**Scientist:** An arginine on a helical face of triosephosphate isomerase from the Patescibacteria group meets two loops of this nanobody.

The target is: MKTLIIANWKMNPKSLKEAQELFEVVKAGVKKNKNVEVVICPPFMYLPALINKGLAIGAQNCHWEAQGAYTGEVSPAMLADAGAEYIILGHSERRRYLGETDEIINLKLKAALKARLKPIICIGEKEGEGIESVVENQLTKILVNIPGGQLKNIIIMYEPVWAISTTAGCKKCSPDEALSASLFIRRVIAKLYSRFFSDQITIVYGGSVDSKNIADYVVKAGLAGALVGAASLKAEEFIKIVKTL

The starting nanobody is: QVQLVESGGGMVQPGGSLRLSCAASGFKFKYFDMAWVRRAPGKGPEWVSTIDGYDDSTYYADSVKGRFTISRDNAKNTLYLQMNSLKPEDTALYYCARDAGYRPPGTISGLDYWGQGTQVTVSS

Predicted starting complex, target first:
Amino acid sequence: MKTLIIANWKMNPKSLKEAQELFEVVKAGVKKNKNVEVVICPPFMYLPALINKGLAIGAQNCHWEAQGAYTGEVSPAMLADAGAEYIILGHSERRRYLGETDEIINLKLKAALKARLKPIICIGEKEGEGIESVVENQLTKILVNIPGGQLKNIIIMYEPVWAISTTAGCKKCSPDEALSASLFIRRVIAKLYSRFFSDQITIVYGGSVDSKNIADYVVKAGLAGALVGAASLKAEEFIKIVKTL
Amino acid sequence: QVQLVESGGGMVQPGGSLRLSCAASGFKFKYFDMAWVRRAPGKGPEWVSTIDGYDDSTYYADSVKGRFTISRDNAKNTLYLQMNSLKPEDTALYYCARDAGYRPPGTISGLDYWGQGTQVTVSS
Repeated sequence: MKTLIIANWKMNPKSLKEAQELFEVVKAGVKKNKNVEVVICPPFMYLPALINKGLAIGAQNCHWEAQGAYTGEVSPAMLADAGAEYIILGHSERRRYLGETDEIINLKLKAALKARLKPIICIGEKEGEGIESVVENQLTKILVNIPGGQLKNIIIMYEPVWAISTTAGCKKCSPDEALSASLFIRRVIAKLYSRFFSDQITIVYGGSVDSKNIADYVVKAGLAGALVGAASLKAEEFIKIVKTL
Repeated sequence: QVQLVESGGGMVQPGGSLRLSCAASGFKFKYFDMAWVRRAPGKGPEWVSTIDGYDDSTYYADSVKGRFTISRDNAKNTLYLQMNSLKPEDTALYYCARDAGYRPPGTISGLDYWGQGTQVTVSS
């Protein structure tokens, strides 16, 4: 299976011209790598301009209804029709700033799967929280009524919130801690479904990564890839992350 | 930092028994598969046994099947190997190793941390 490197641009860059420039430089820099699937997840405003231009495109959110009286929302059906392939759901920033709950994320997950998007489900505990209680609860609620046969189409992104670099004095999640968390996640999936289905799920790391540490998470710790935040906005650094793999 | 410390080795006569222990620290022991590997004099490492972290399923090399029993105590972070009916060819340095779970049981290529080993000598 190809290693999955997801560029989460968040609310950046400020203009369409900058977005197209970043995309083209990244595309040119990674085009020879056959071992990595690169996914660019821009803000909605730039998504139509980047689709079908040589890299896989994902969205950063969706609504759970296919259409209707939801002013300002974008449905999975709209994203799939436009040509998006991936979707980030339940990112910690959306939980923190927009109040997304695991129940809402479950609704979005079902709608994304129905639209044949590949959902990237974000989970992780806050500082002071136990991974076993919090992450198990998140997975249990998010996966309610999801058939086991769909697990191969879901990507789990583990990002311990206590390791996010936006906080002064933040603690790093070591590659071994990320490996431990991934094994725990598979144990939860095996409990909810079976070992057979747990072995099919893709787990990526969502904490801070750069070209110097990416191999520690992907090669040494064996995670299936990473969701890259700030470093994804620096074309040369993002290309270097991909080329290291 | 991951540490694995073996103990319980020693000298025994053929047909005797030994119980090896491995104290684990620095990681979430209960999530990992754990293995025993041995290195006989002048030989490369040989996989002996694995116990998985999911349901404690056990796996054995053909050379030890029926004589050795692997077990674990997750509350004490300890791995064990009960060795019965020992033979001179069981003489080896026995290592405790952690399995990251990327490969099926029965290989050593997926073992990422190893202890220093405990010597088992079987001689009359």

What surrounds that arginine?

**Colleague:** Target Arg187 hydrogen-bonds to the backbone of CDR1 and CDR2. Nearby, the target offers hydrophobic Leu179, Leu183 and Phe184, and charged Glu132, Asp176 and Arg195. Numbering is sequential along each chain, without an antibody scheme. All structures and outcomes here are computed, not measured.

**Scientist:** What comes of swapping the nanobody's phenylalanine 32 to threonine and alanine 100 to tyrosine?

**Colleague:** Phe32 in CDR1 rests against target Leu179, Ser180 and Leu183, while Ala100 in CDR3 grazes Leu179. The variant underperforms in silico and has no reliable pose. Lost hydrophobic packing or added bulk could be responsible.

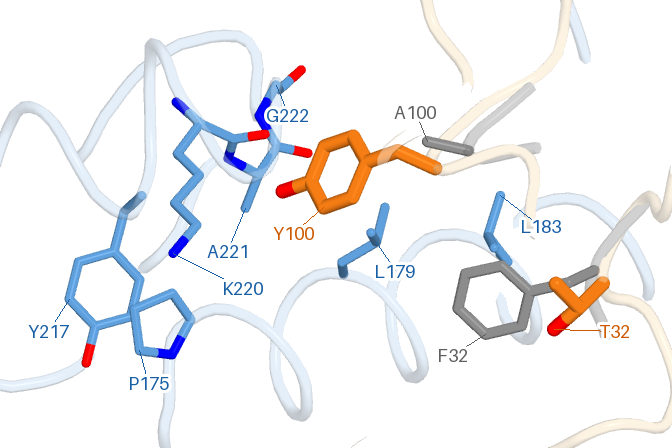
Phenylalanine 32 to threonine and alanine 100 to tyrosine, overlaid near target Leu179 and Leu183, with old side chains gray, new ones orange and target residues blue. In every panel, a dashed line is a polar contact in that particular model; a bond that most other predictions lack is treated as absent in the text.

**Scientist:** And tyrosine 31 to serine?

**Colleague:** Tyr31 in CDR1 hydrogen-bonds to target Glu132 and lies against Ser180 and Phe184. Serine is inferior by the score, and its placement is uncertain. It is probably too short to span those residues.

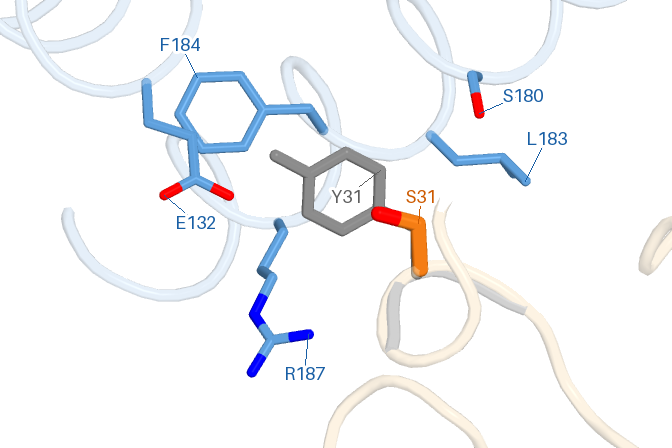
Tyrosine 31 to serine, overlaid near target Glu132, Ser180 and Phe184.

**Scientist:** Tyrosine 102 to aspartate, with aspartate 112 to serine?

**Colleague:** Both sit in CDR3. Tyr102 has no stable contact, and Asp112 lies near the like-charged target Asp176. The pair underperforms in silico. No dependable pose emerges, and the old contacts don't explain the loss.

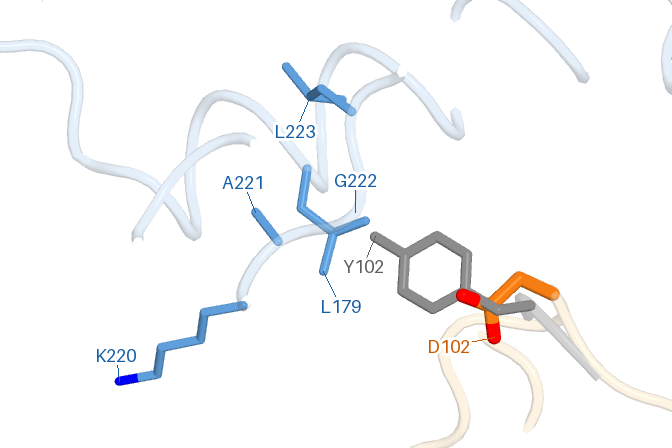
Tyrosine 102 to aspartate, overlaid near target Leu179, Ala221 and Gly222.

**Scientist:** What about arginine 98 to tyrosine and tyrosine 102 to asparagine?

**Colleague:** Arg98 in CDR3 forms a salt bridge with target Asp176, while Tyr102 lacks a steady partner. By the score, this variant is inferior. It cannot be placed confidently, but losing the bridge is a plausible cause.

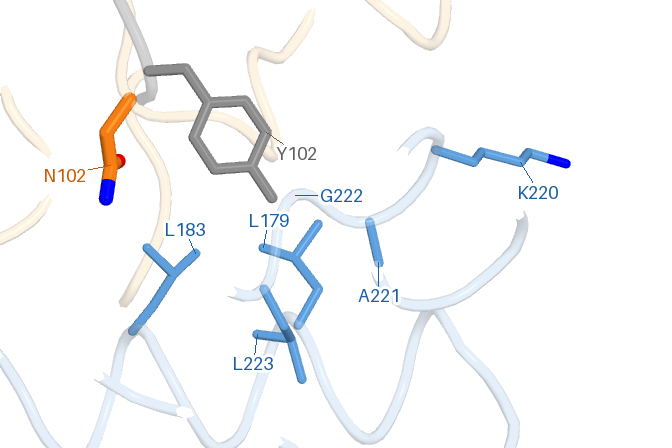
Tyrosine 102 to asparagine, overlaid near target Leu179 and Leu183.

**Scientist:** Lysine 28 to threonine?

**Colleague:** Lys28 in CDR1 leans on target Ser180. The variant outperforms the start in silico and becomes the parent for further swaps. Thr28 makes no lasting contact, but nanobody Tyr31 now meets target Arg187, and Tyr102 meets target Leu179. The shorter side chain may let the loops settle better.

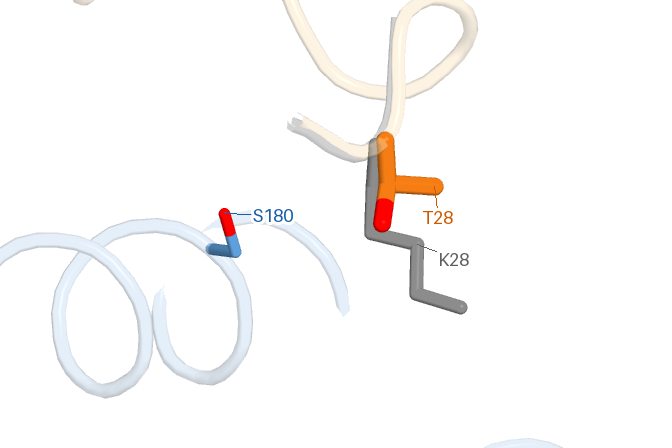
Lysine 28 to threonine beside target Ser180.

**Scientist:** Tyrosine 102 to phenylalanine, with aspartate 112 to glycine?

**Colleague:** In this parent, Tyr102 touches target Leu179 and Gly222 and hydrogen-bonds to the Ala221 backbone. Asp112 remains near target Asp176. The variant is about level by the score, so the parent stays. Neither new residue keeps a steady contact, and relief of repulsion may offset the lost interactions.

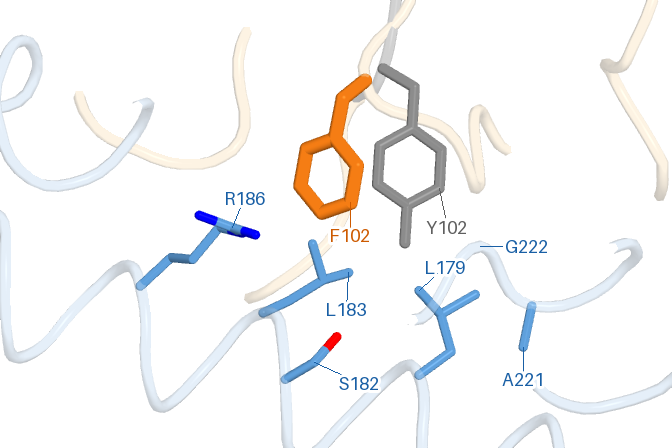
Tyrosine 102 to phenylalanine near target Leu179, Ala221 and Gly222.

**Scientist:** And tyrosine 102 to tryptophan, with glycine 106 to isoleucine?

**Colleague:** Tyr102 has those same contacts, while Gly106, also in CDR3, has no regular partner. This pair is superior by the score, and both swaps carry forward. Trp102 lies against target Leu183, Arg186, Arg187, Arg195 and Asp199, hydrogen-bonding to the last. Nanobody Tyr54 also gains packing with target Arg187. The broad indole probably suits the long arginine side chains, though Ile106, without steady contacts, might help indirectly.

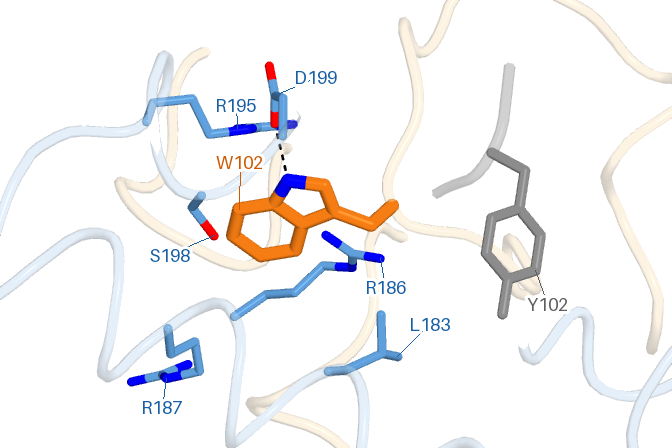
Tyrosine 102 to tryptophan, with the old binder overlaid on the new pose, near target Leu183, Arg186 and Asp199.

**Scientist:** Lysine 30 to arginine?

**Colleague:** Lys30 in CDR1 forms a salt bridge with target Glu132, and its backbone hydrogen-bonds to target Arg187. The result is roughly a tie in silico, so lysine stays. Arginine makes the same contacts, suggesting that either positive side chain serves.

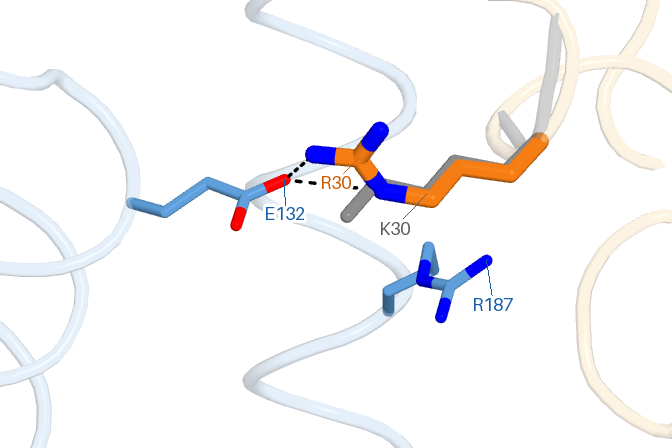
Lysine 30 to arginine beside target Glu132 and Arg187.

**Scientist:** How do aspartate 52 to glycine and glycine 53 to histidine fare?

**Colleague:** In CDR2, Asp52 pairs with target Arg195, and the Gly53 backbone hydrogen-bonds to target Arg187. The variant underperforms heavily in silico, with no trustworthy pose. The missing charge, crowding by histidine, or both may be to blame.

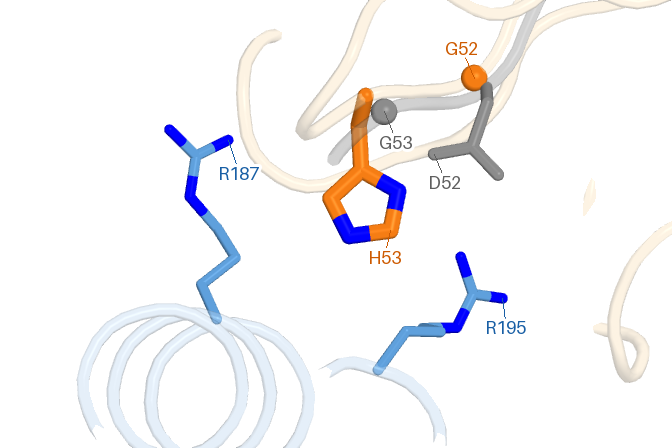
Aspartate 52 to glycine and glycine 53 to histidine, overlaid near target Arg187 and Arg195.

**Scientist:** Threonine 28 to tryptophan, with tryptophan 102 to leucine?

**Colleague:** Thr28 only brushes target Ser180, whereas Trp102 covers the patch between target Leu183 and Asp199. The score puts this variant far below the parent, and its pose is unresolved. Leucine probably covers less of that patch, and bulk at 28 may add trouble.

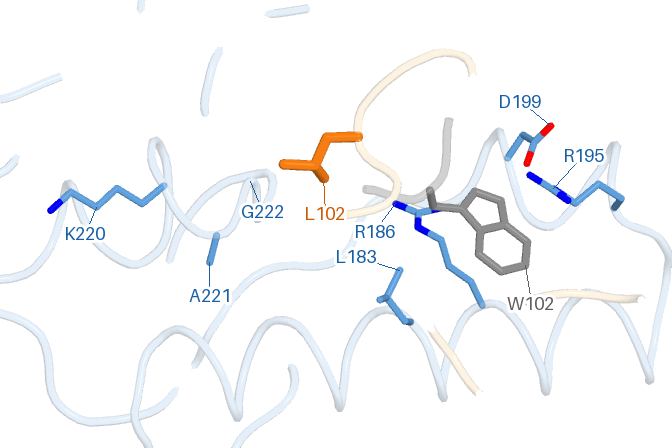
Tryptophan 102 to leucine, overlaid near target Leu183, Arg186 and Asp199.

**Scientist:** What about tryptophan 102 to valine alone?

**Colleague:** That replaces the same broad packing and the hydrogen bond to target Asp199. Valine underperforms in silico. It reaches only target Arg186, which supports the idea that the large ring itself matters.

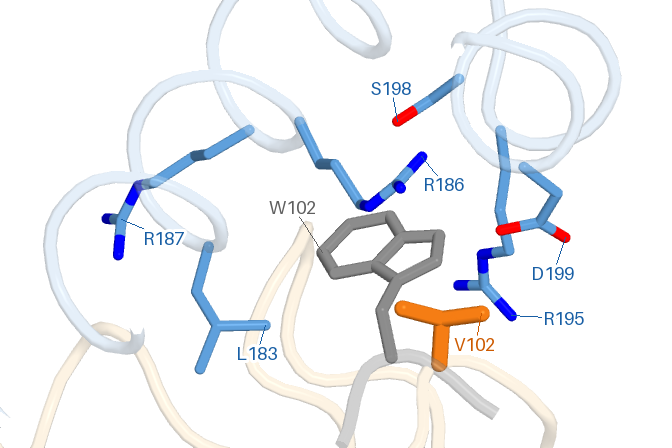
Tryptophan 102 to valine near target Arg186, Arg195 and Asp199.

**Scientist:** Aspartate 33 to asparagine, with glycine 53 to alanine?

**Colleague:** Asp33 in CDR1 has no consistent contact, and Gly53 has its backbone bond to target Arg187. Far superior by the score, this variant becomes the parent. Ala53 keeps the bond, and Asn33 still lacks a partner, but nanobody Tyr54 gains packing and Asp55 a salt bridge, both with target Arg195. Alanine may steady CDR2, or removing the charge at 33 may help it settle. Neither swap can be credited alone.

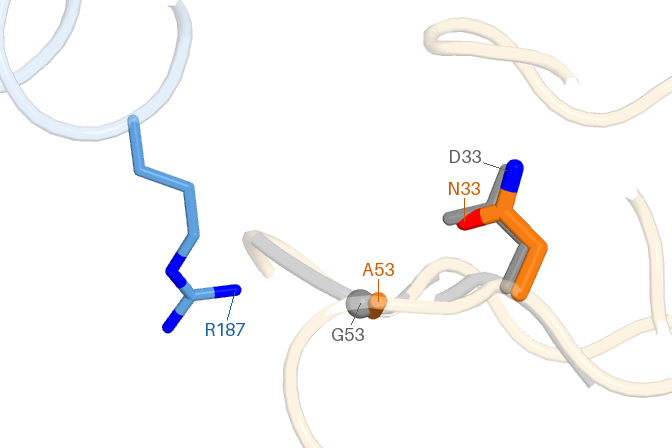
Aspartate 33 to asparagine and glycine 53 to alanine near target Arg187.

**Scientist:** Aspartate 55 to glutamine, with arginine 98 to tyrosine?

**Colleague:** Asp55 in CDR2 bridges to target Arg195, and Arg98 to target Asp176. In silico, the variant underperforms by a wide margin. Its placement is unclear, plausibly because neutral side chains can form neither salt bridge.

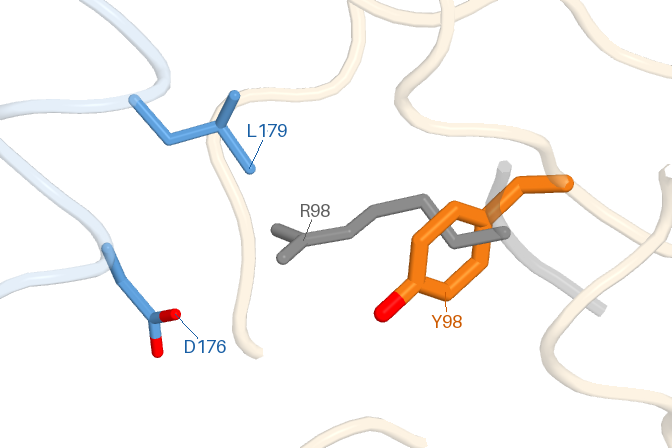
Arginine 98 to tyrosine near target Asp176 and Leu179.

**Scientist:** And phenylalanine 27 to histidine, with phenylalanine 32 to isoleucine?

**Colleague:** Phe27 in CDR1 skims target Asp176, while Phe32 sits against target Leu179, Ser180 and Leu183. This pair is greatly inferior by the score. His27 still skims Asp176, but Ile32 hardly reaches the leucines. Nanobody Tyr31 and Ala100 pick up packing there, and Asp112 no longer sits close to Asp176, yet these gains apparently cannot make up for the lost ring.

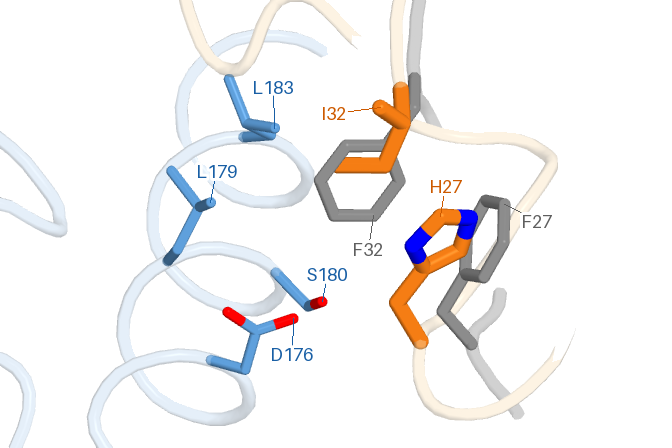
Phenylalanine 27 to histidine and phenylalanine 32 to isoleucine near target Asp176, Leu179 and Leu183.

**Scientist:** Tyrosine 54 to aspartate, with aspartate 112 to asparagine?

**Colleague:** Tyr54 in CDR2 lies across target Arg187, Ala190 and Arg195, and Asp112 neighbors target Asp176. The variant sharply underperforms in silico. Asp54 bridges to Arg195, but nanobody Asp55 loses its own bridge, and Tyr31 loses its packing with Arg187. Asn112 only grazes target Asp176 and Leu179. The extra acid seems to displace an existing bridge while sacrificing packing.

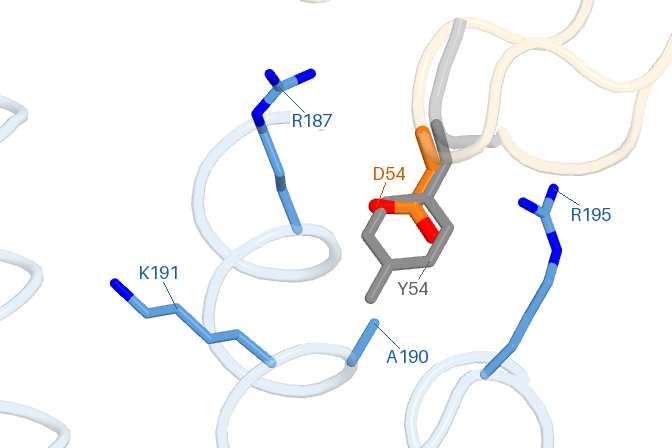
Tyrosine 54 to aspartate near target Arg187, Ala190 and Arg195.

**Scientist:** Tyrosine 54 to methionine, with tyrosine 113 to valine?

**Colleague:** Tyr54 covers that same surface, and Tyr113 in CDR3 lightly touches target Asp176. The variant is inferior by the score. Met54 keeps tyrosine's partners, while Val113 has no stable contact. Target Arg195 loses its backbone hydrogen bond with nanobody Trp102 and its packing with nanobody Arg103, whose like charge also moves away. Either swap might be unsettling CDR3.

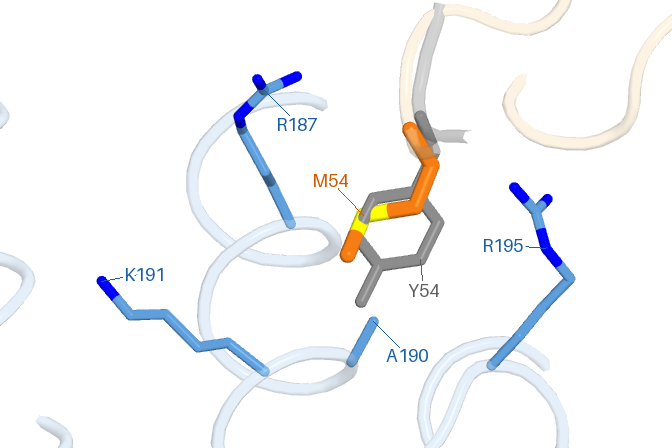
Tyrosine 54 to methionine near target Arg187, Ala190 and Arg195.

**Scientist:** Which design comes out best overall?

**Colleague:** The one combining lysine 28 to threonine, aspartate 33 to asparagine, glycine 53 to alanine, tyrosine 102 to tryptophan and glycine 106 to isoleucine. It far outperforms the start in silico, and its interface is confidently predicted.

Its sequence is: QVQLVESGGGMVQPGGSLRLSCAASGFTFKYFNMAWVRRAPGKGPEWVSTIDAYDDSTYYADSVKGRFTISRDNAKNTLYLQMNSLKPEDTALYYCARDAGWRPPITISGLDYWGQGTQVTVSS

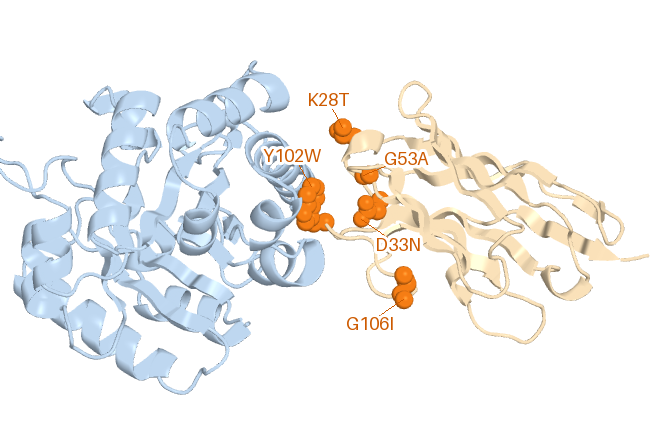
The whole final complex, with the target pale blue, the binder pale orange and side chains that differ from the start as orange spheres.

**Scientist:** So what does this target want from a binder?

**Colleague:** The predictions favor aromatic side chains laid across its helices: Tyr31 against target Phe184 and Glu132, Phe32 on Leu179 and Leu183, Tyr54 over Arg187 and Ala190, and Trp102 between Leu183 and Asp199.

They also favor complementary charges around those rings: lysine or arginine at 30 for target Glu132, Arg98 for Asp176, and Asp52 and Asp55 for Arg195. Nanobody Arg103 pairs with target Asp199 too, though no variant tests it. Target Arg187 takes backbone hydrogen bonds from binder positions 30 and 53, with a small alanine at 53 favored alongside Asn33. At 28, threonine is preferred to lysine.

The models argue against shrinking those aromatics or removing the salt bridges, and perhaps against bulk at 28 or 53, although much of that evidence comes from paired swaps.